The target is a Nif11 domain-containing protein from Gimesia.

Target sequence: MTEKSPDDYREPLSSEAIAALSEEVAELVESCRGIFDQDELAGVDHYLNHNEPEMAFEGLLIDLINANRVPDSFDSDQWKRIAQTAGLPAGGVFDEDIWNKFCIWLEEKQ

Starting antibody Fv, with VH and VL each numbered sequentially: VH: EVQLVESGGGLVQPGGSLRLSCAASGFKFSYAAIHWVRQAPGKGLEWVAGIEIRFGDTYYADSVKGRFTISADTSKNTAYLQMNSLRAEDTAVYYCARILIGSSLFFFYWGQGTLVTVSS VL: DIQMTQSPSSLSASVGDRVTITCRASQDISERLAWYQQKPGKAPKLLISWASSLQSGVPSRFSGSGSGTDFTLTISSLQPEDFATYYCQQGYGTPLTFGQGTKVEIK

Predicted starting complex, target first:
């Protein structure tokens, strides 16, 4: 049994997993169009349209947390599951601390 | 652990050129948005230029457009500001700063700055 | 271009005072407003994003409010380490613009 190296990195998602994640993230982005306008979501849409749903999701989450906004139909269990599929517990590409921030932010919503 | 370290400042005559460097560590550089913000002695902050590294989009303030070029080298984790046709009003401390990708353009991380003096 | 107007340009205050700084945008910027603190010889530090969202590690005596064109930074009980210059900045669009700054000095 090998112990995790300090330099360990997450495994890339398969093409099928990327496609599935893209569909889920697209639904979440649509749920946020009532609380962010088109210009506010442009970066997220850009990543999604370039088949980078992990980065699209991380960008969306950064916006939610920093703006302190929640879509009407927010399902925290769904968002947590998608964050895990996107690999955020191992650290985001935009914000290494995104998972901790998200968990704290969710706790504040209860 | 995010670090941005500026270098390349100095004394230069009007009409001259300098290239500033912003060495980055502690984050995924190729996915970053890096900007330059300057501050003339005793004055406020002025945004200069920005780059979204992954897609290569660049942005410039009108006061520097055509004279300054922002770029990035992902093999060196370094952003650059090439400054040409320098004027006395370009004298400032130049900060490298990082925006987290998202809807709003806020500077979450800053370097300590490098001084550029444009004087005869 | 979006002009950001801060007031006052400077103020003198004592430890324990409540300090209020205002920032006005020349057009509606929604909540896309940041506040920075800068001490002499140092880089600016982000205090507040999205008009009111306090950054990690920033003391709770700092708060921000506003939307649209009018924004306020409040320090509820000024501490010795709070003597600095404060800047607002609109994150609505390029060119990104800052207020002229408010210097908070010890009385």
């Amino acid at each position: 049994m090998t112990e995790k190296s300090p330099d360990d990195y997450r495994e890339p998602l398969s093409s099928e997993a990327i496609a599935a994640l893209s569909e889920e993230v697209a639904e979440l982005v649509e749920s946020c169009r009532g609380i962010f306008d088109q210009d506010e979501l442009a970066g997220v849409d850009h990543y999604l349209n370039h088949n980078e749903p992990e980065m699209a999701f991380e960008g969306l989450l950064i916006d939610l947390i920093n703006a302190n906004r929640v879509p009407d139909s927010f399902d925290s269990d769904q968002w947590k599951r998608i964050a895990q599929t996107a690999g955020l517990p191992a650290g985001g590409v935009f914000d290494e601390d995104i998972w901790n921030k998200f968990c704290i932010w969710l706790e504040e919503k209860q | 652990e995010v670090q941005l370290v500026e270098s390349g400042g100095g004394l230069v005559q009007p009409g001259g050129s300098l290239r500033l460097s912003c060495a980055a560590s502690g984050f995924k550089f190729s996915y970053a948005a890096i900007h330059w913000v300057r501050q003339a002695p005793g004055k406020g902050l002025e945004w200069v230029a920005g780059i979204e590294i992954r897609f290569g989009d660049t942005y410039y303030a009108d006061s520097v457009k055509g004279r300054f070029t922002i770029s990035a080298d992902t093999s060196k984790n370094t952003a650059y500001l090439q400054m040409n046709s320098l004027r006395a009003e370009d004298t400032a401390v130049y900060y490298c700063a990082r925006i987290l990708i998202g809807s709003s353009l806020f500077f979450f991380y800053w370097g300590q700055g490098t001084l550029v003096t444009v004087s005869s | 271009d979006i002009q950001m107007t801060q007031s006052p340009s400077s103020l003198s205050a004592s430890v324990g005072d409540r300090v209020t700084i205002t920032c006005r945008a020349s057009q509606d910027i929604s909540e896309r407003l940041a506040w920075y603190q800068q001490k002499p010889g140092k880089a600016p530090k982000l205090l507040i994003s999205w008009a009111s969202s306090l950054q990690s590690g920033v003391p709770s005596r700092f708060s921000g409010s506003g939307s649209g064109t009018d924004f306020t930074l409040t320090i509820s009980s000024l501490q010795p380490e709070d003597f600095a210059t404060y800047y607002c900045q609109q994150g609505y669009g390029t060119p990104l613009t800052f207020g002229q700054g408010t210097k908070v000095e010890i009385k």

All structures and outcomes here come from computed predictions of the interface, not from measurements of binding.

## Step 1: VH 100, 101 and 105

In CDR-H3, I101 rests against target Y47 and F94, L100 grazes target I62, F94 and D95, and L105 makes no lasting contact. What follows from three VH substitutions: L to Q at position 100, I to S at 101 and L to P at 105?

The modelled interface deteriorates sharply, leaving no reliable pose, so the starting design remains the reference. Lost hydrophobic packing or a proline-constrained loop could be responsible.

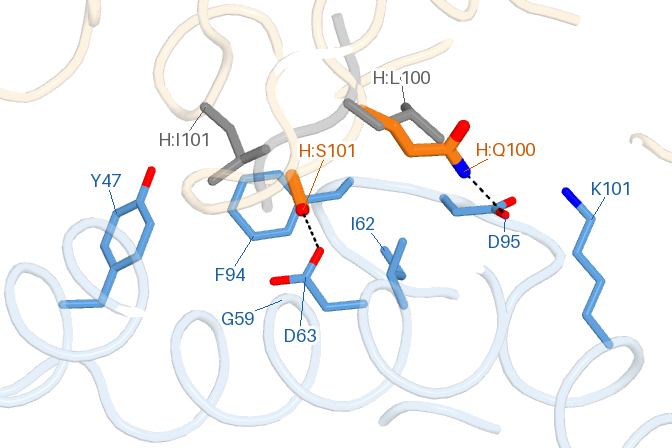
VH I to S at 101 and L to Q at 100 near target Y47, I62 and F94, with old side chains gray, new ones orange and target residues blue. Here and below, any dashes link polar atoms that lie close in one sampled model; some don't hold up in repeat predictions, and the text doesn't count them.

## Step 2: VL 31 and 50

VL E31 forms a salt bridge with target R69, while VL W50 covers target F36, E40, N66, A67 and R69. How do E to D at position 31 and W to I at 50 fare?

The pair underperforms in silico and cannot be placed with confidence. Aspartate may reach less well, and isoleucine may cover too little surface.

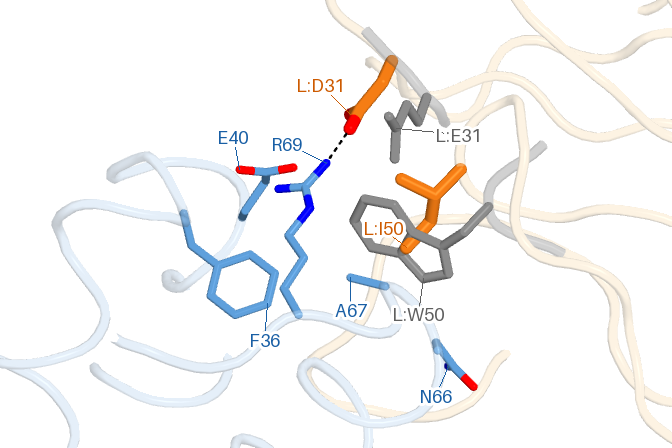
VL W to I at 50 and E to D at 31, beside target F36, E40, N66 and R69.

## Step 3: VH 31 and VL 49

VH Y31 lies on target M55, V93 and F94, and framework residue VL S49 brushes target N66. What do Y to P at VH position 31 and S to P at VL position 49 bring?

The predicted effect is strongly negative, with no dependable pose. Removing a ring from a hydrophobic patch is one plausible cause; backbone strain from either proline is another.

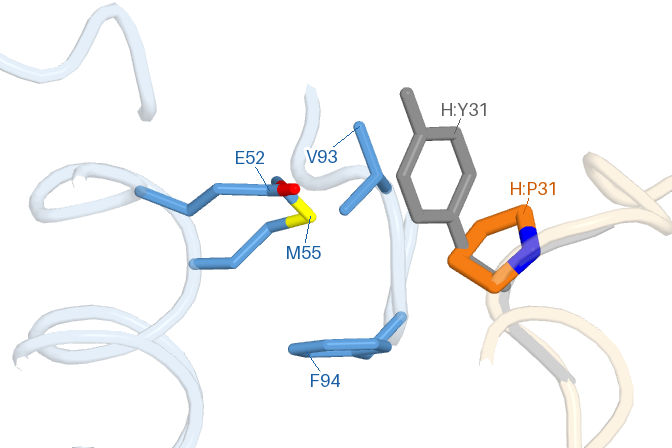
VH Y to P at 31, overlaid on the reference pose near target M55, V93 and F94.

## Step 4: VH 55

VH F55, in CDR-H2, leans on target H46 and Y47. What happens with F to N at position 55?

This substitution alone underperforms badly in silico, and the pose becomes uncertain. A small polar amide probably cannot replace phenylalanine's packing against two rings.

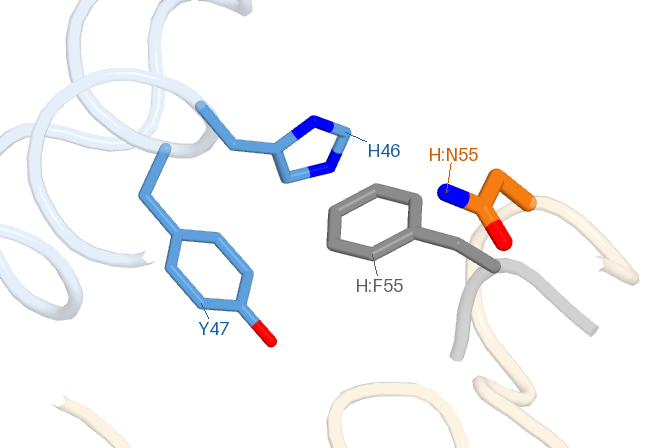
VH F to N at 55, beside target H46 and Y47.

## Step 5: VH 31 and 98

VH Y31 covers target M55, V93 and F94, and VH R98 hydrogen-bonds to that F94's backbone. How does the design respond to Y to N at position 31 with R to Y at 98?

Its modelled interface deteriorates greatly, and no trustworthy pose emerges. Both substitutions may loosen the hold around target F94, but their shares cannot be separated.

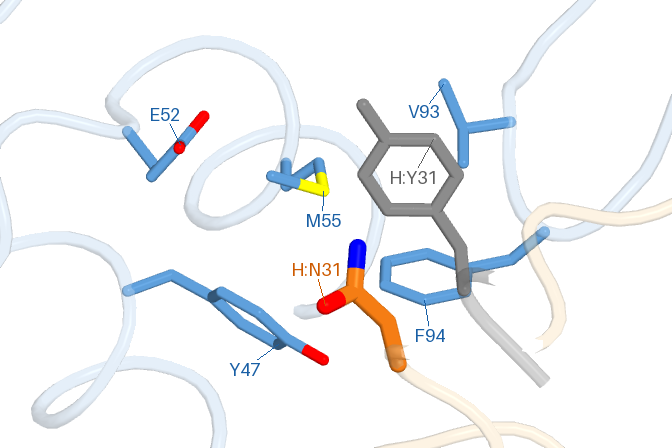
VH Y to N at 31, near target M55, V93 and F94.

## Step 6: VH 54 and 101

VH R54 makes a salt bridge with target E52, and VH I101 touches target Y47 and F94. What comes of R to Y at position 54 with I to M at 101?

The modelled interface improves, and both substitutions enter the reference. Y54 hydrogen-bonds to target E52, packs against target M1, E52 and M55, and bonds backbone to backbone with target T2. M101 keeps isoleucine's partners. Elsewhere, VH F55 gains target H50, while VL R32 loses its salt bridges to target D37 and E40. Tyrosine's added packing may explain the gain, though it is not tested alone.

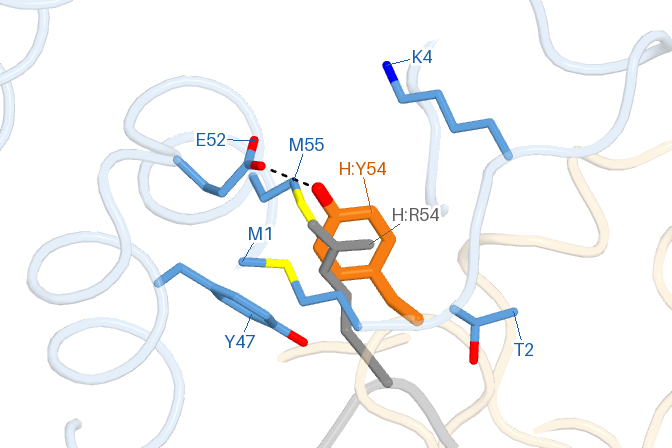
VH R to Y at 54, among target M1, T2, E52 and M55.

## Step 7: VH 102

VH G102 lightly touches target G59 and D63. What does G to S at position 102 do?

The predicted effect is negative. Serine skims target G43 and Y47 instead, suggesting that the loop, as it stands, benefits from glycine's small size or flexibility.

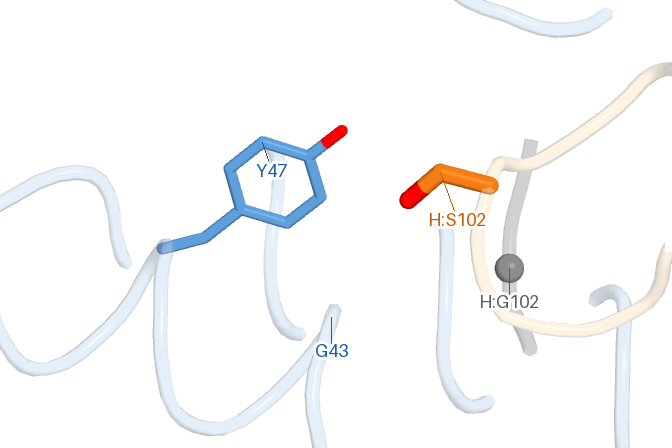
VH G to S at 102 near target G43 and Y47, with the reference overlaid on the new pose.

## Step 8: VH 98 and 102, VL 32

VH R98 bonds to the target F94 backbone, VH G102 grazes target G59 and D63, and VL R32 rests on target E40. What about R to K at VH position 98, G to I at VH 102 and R to W at VL 32?

Together they underperform heavily in silico. Without a credible pose the cause is unclear, although crowding or a lost hydrogen bond is possible.

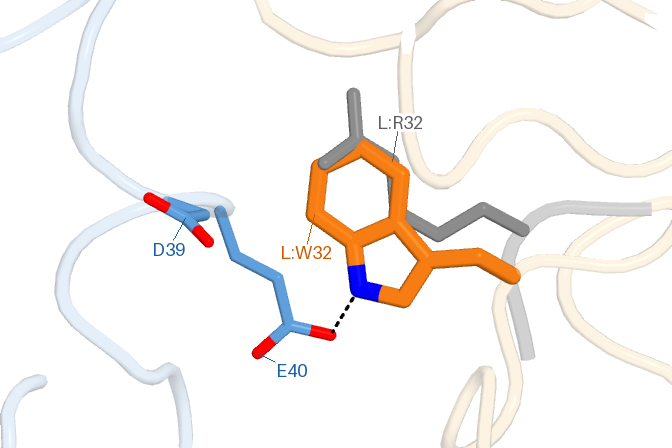
VL R to W at 32, beside target D39 and E40.

## Step 9: VH 55

VH F55 now contacts target H46, Y47 and H50. How does F to R at position 55 compare?

The modelled interface deteriorates severely. Of those three partners, arginine keeps only H46. Taken with the asparagine result, this suggests that the patch prefers a hydrophobic ring to a polar side chain, long or short.

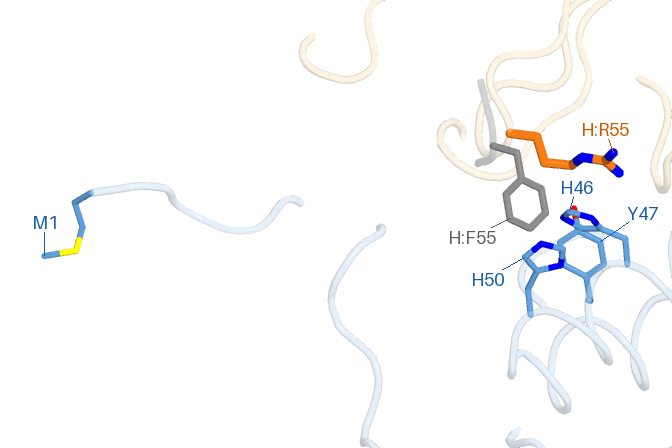
VH F to R at 55, facing target H46, Y47 and H50.

## Step 10: VH 29 and 102

VH F29 just reaches target D8, and VH G102 skims target G59 and D63. Where do F to I at position 29 and G to L at 102 lead?

The variant underperforms the reference in silico. I29 has no stable contact, while L102 packs against target G43, H46 and Y47. However, VH K28 leaves target D8 and V93, and VH S103 loses its backbone bond to target D63. These losses may outweigh the new packing.

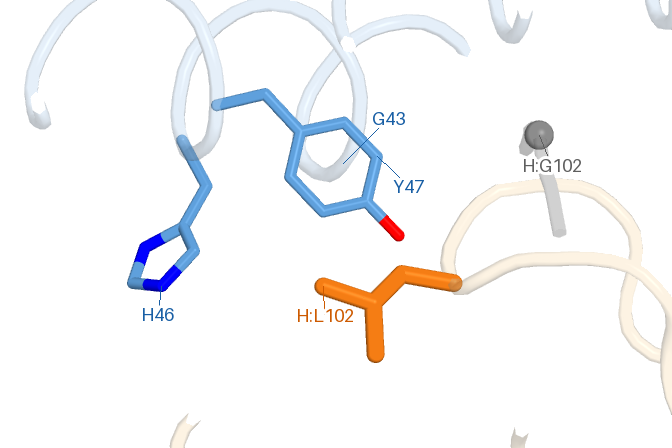
VH G to L at 102 near target G43, H46 and Y47, with the reference overlaid on the new pose.

## Step 11: VH 101 and 102, VL 31

VH M101 meets target Y47 and F94, VH G102 brushes target G59 and D63, and VL E31 pairs with target R69. What results from M to W at VH position 101, G to S at VH 102 and E to S at VL 31?

The predicted effect is positive, and all three are carried forward. W101 spans target G43, V44, Y47, G59, I62, D63 and F94, hydrogen-bonding to D63 and the G59 backbone. VH S102 has no steady partner, and VL S31 holds target R69 through a hydrogen bond. The large indole plausibly fills space left by the two helical glycines, though no variant isolates its contribution.

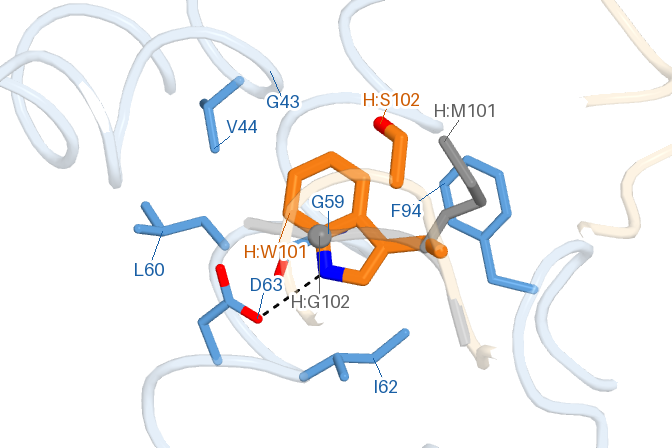
VH M to W at 101 and G to S at 102, near target G43, G59, D63 and F94.

## Step 12: VH 58 and 99

Neither VH T58 nor VH I99 consistently touches the target. What is the effect of T to I at position 58 with I to E at 99?

This design outperforms the reference in silico and replaces it. Neither new residue makes steady contact, but hydrogen bonds appear from VH E52 and S102 to target Y47, and from VL S30 to target D37. One from VH S104 to target D63 disappears. The benefit may be indirect, through loop positioning.

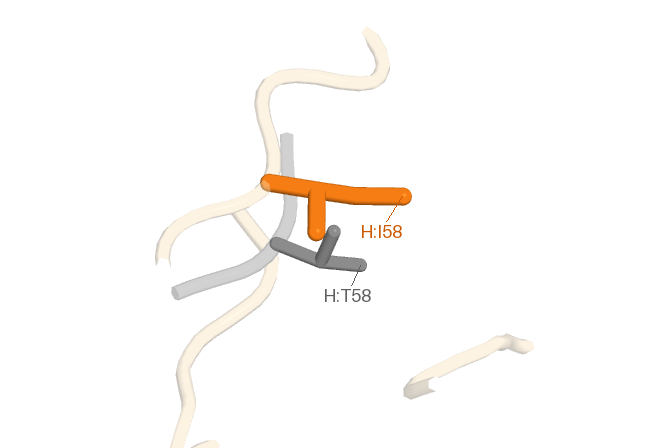
VH T to I at 58, with no target residue close enough to draw.

## Step 13: VH 52

VH E52 now hydrogen-bonds to target Y47. How does E to Y at position 52 turn out?

The modelled interface improves, making this the reference. Y52 has no persistent target contact and VH S102 also loses its bond to target Y47, while VL R32 gains one to the target E40 backbone. These contacts do not readily explain the result, though shedding a negative charge near an acidic target may help.

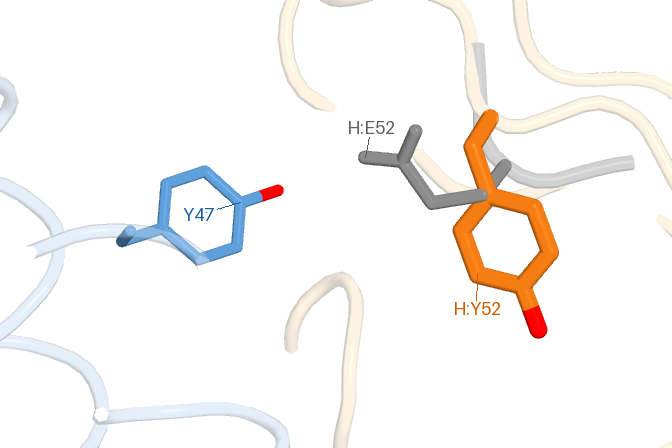
VH E to Y at 52, near target Y47.

## Step 14: VH 31

VH Y31 still sits on target M55, V93 and F94. What does Y to F at position 31 bring?

The predicted effect is about neutral, and the reference keeps tyrosine. Phenylalanine touches the same three residues, so the ring appears to matter more than the hydroxyl.

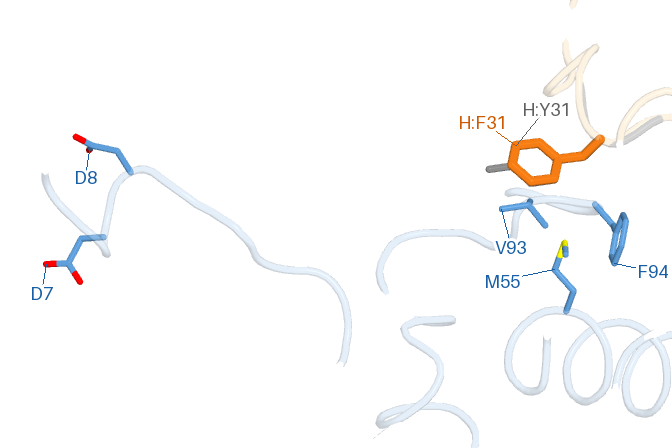
VH Y to F at 31, against target M55, V93 and F94.

## Step 15: VH 54 and VL 31

VH Y54 bonds to target E52 and packs against it and M55, while VL S31 hydrogen-bonds to target E40 and R69. What follows from Y to H at VH position 54 with S to R at VL position 31?

The pair underperforms by a wide margin in silico, and the pose shifts. H54 retains only the hydrogen bond, and VH F55 loses target H50. VL R31 forms salt bridges with target D37 and E40, which apparently do not make up for the disruption.

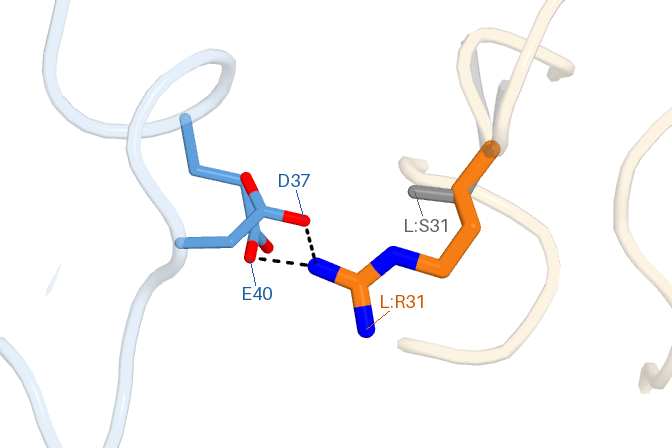
VL S to R at 31 near target D37 and E40, with the reference overlaid on the new pose.

## Step 16: VH 54

With VL S31 retained, what does Y to H at VH position 54 do alone, where tyrosine contacts target E52 and M55?

Again the predicted effect is strongly negative. Histidine bonds to target E52 and packs against it and Y47, but no longer against M55, and some CDR-H3 and CDR-L1 contacts also vanish. Since arginine, histidine and tyrosine all engage target E52, tyrosine's advantage may lie in covering M55 too.

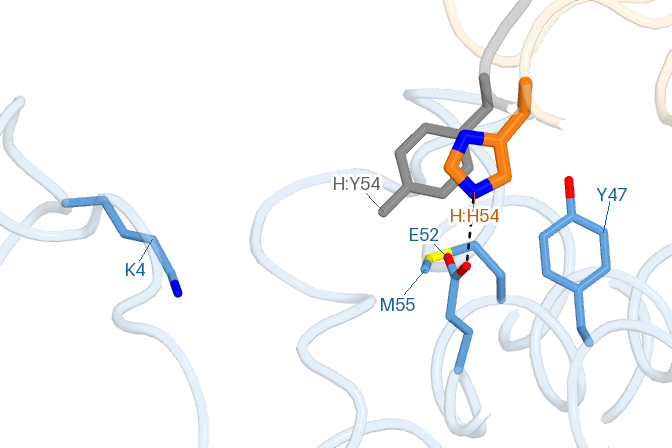
VH Y to H at 54, among target Y47, E52 and M55.

## What this target wants

The best design is the reference from step 13, which far outperforms the start in silico and has a confidently predicted interface. It carries VH Y52, Y54, I58, E99, W101 and S102, plus VL S31.

Final sequence: VH: EVQLVESGGGLVQPGGSLRLSCAASGFKFSYAAIHWVRQAPGKGLEWVAGIYIYFGDIYYADSVKGRFTISADTSKNTAYLQMNSLRAEDTAVYYCARELWSSSLFFFYWGQGTLVTVSS VL: DIQMTQSPSSLSASVGDRVTITCRASQDISSRLAWYQQKPGKAPKLLISWASSLQSGVPSRFSGSGSGTDFTLTISSLQPEDFATYYCQQGYGTPLTFGQGTKVEIK

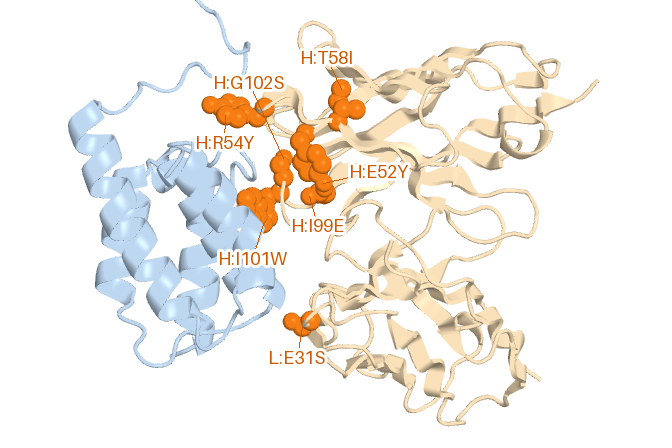
The final complex, with the target pale blue, the binder pale orange and substituted side chains as orange spheres.

The predictions favor an interface built on aromatic side chains. In VH, that means tryptophan at 101 against the target helices bearing G43 and G59, phenylalanine at 55 on target H46, Y47 and H50, tyrosine at 54 on target E52 and M55, and tyrosine or phenylalanine at 31 on target M55, V93 and F94. VL W50 adds a broad face over target F36, E40 and N66.

Around these rings, the favored design places hydrogen-bonding groups: VH R98 at the target F94 backbone, VL S30, S31 and Y92 along target D37, D39 and E40, and VL S49, S53 and Q55 around target N66. At VH 52, tyrosine is preferred to glutamate despite making no steady contact.

The predictions argue against asparagine or arginine at VH 55 and histidine at VH 54. Prolines at the sites tried and bulky residues at VH 102 also look unfavorable, although they appear only alongside other substitutions. Extra salt bridges are no guarantee of a better modelled interface, especially when ring packing is lost at the same time.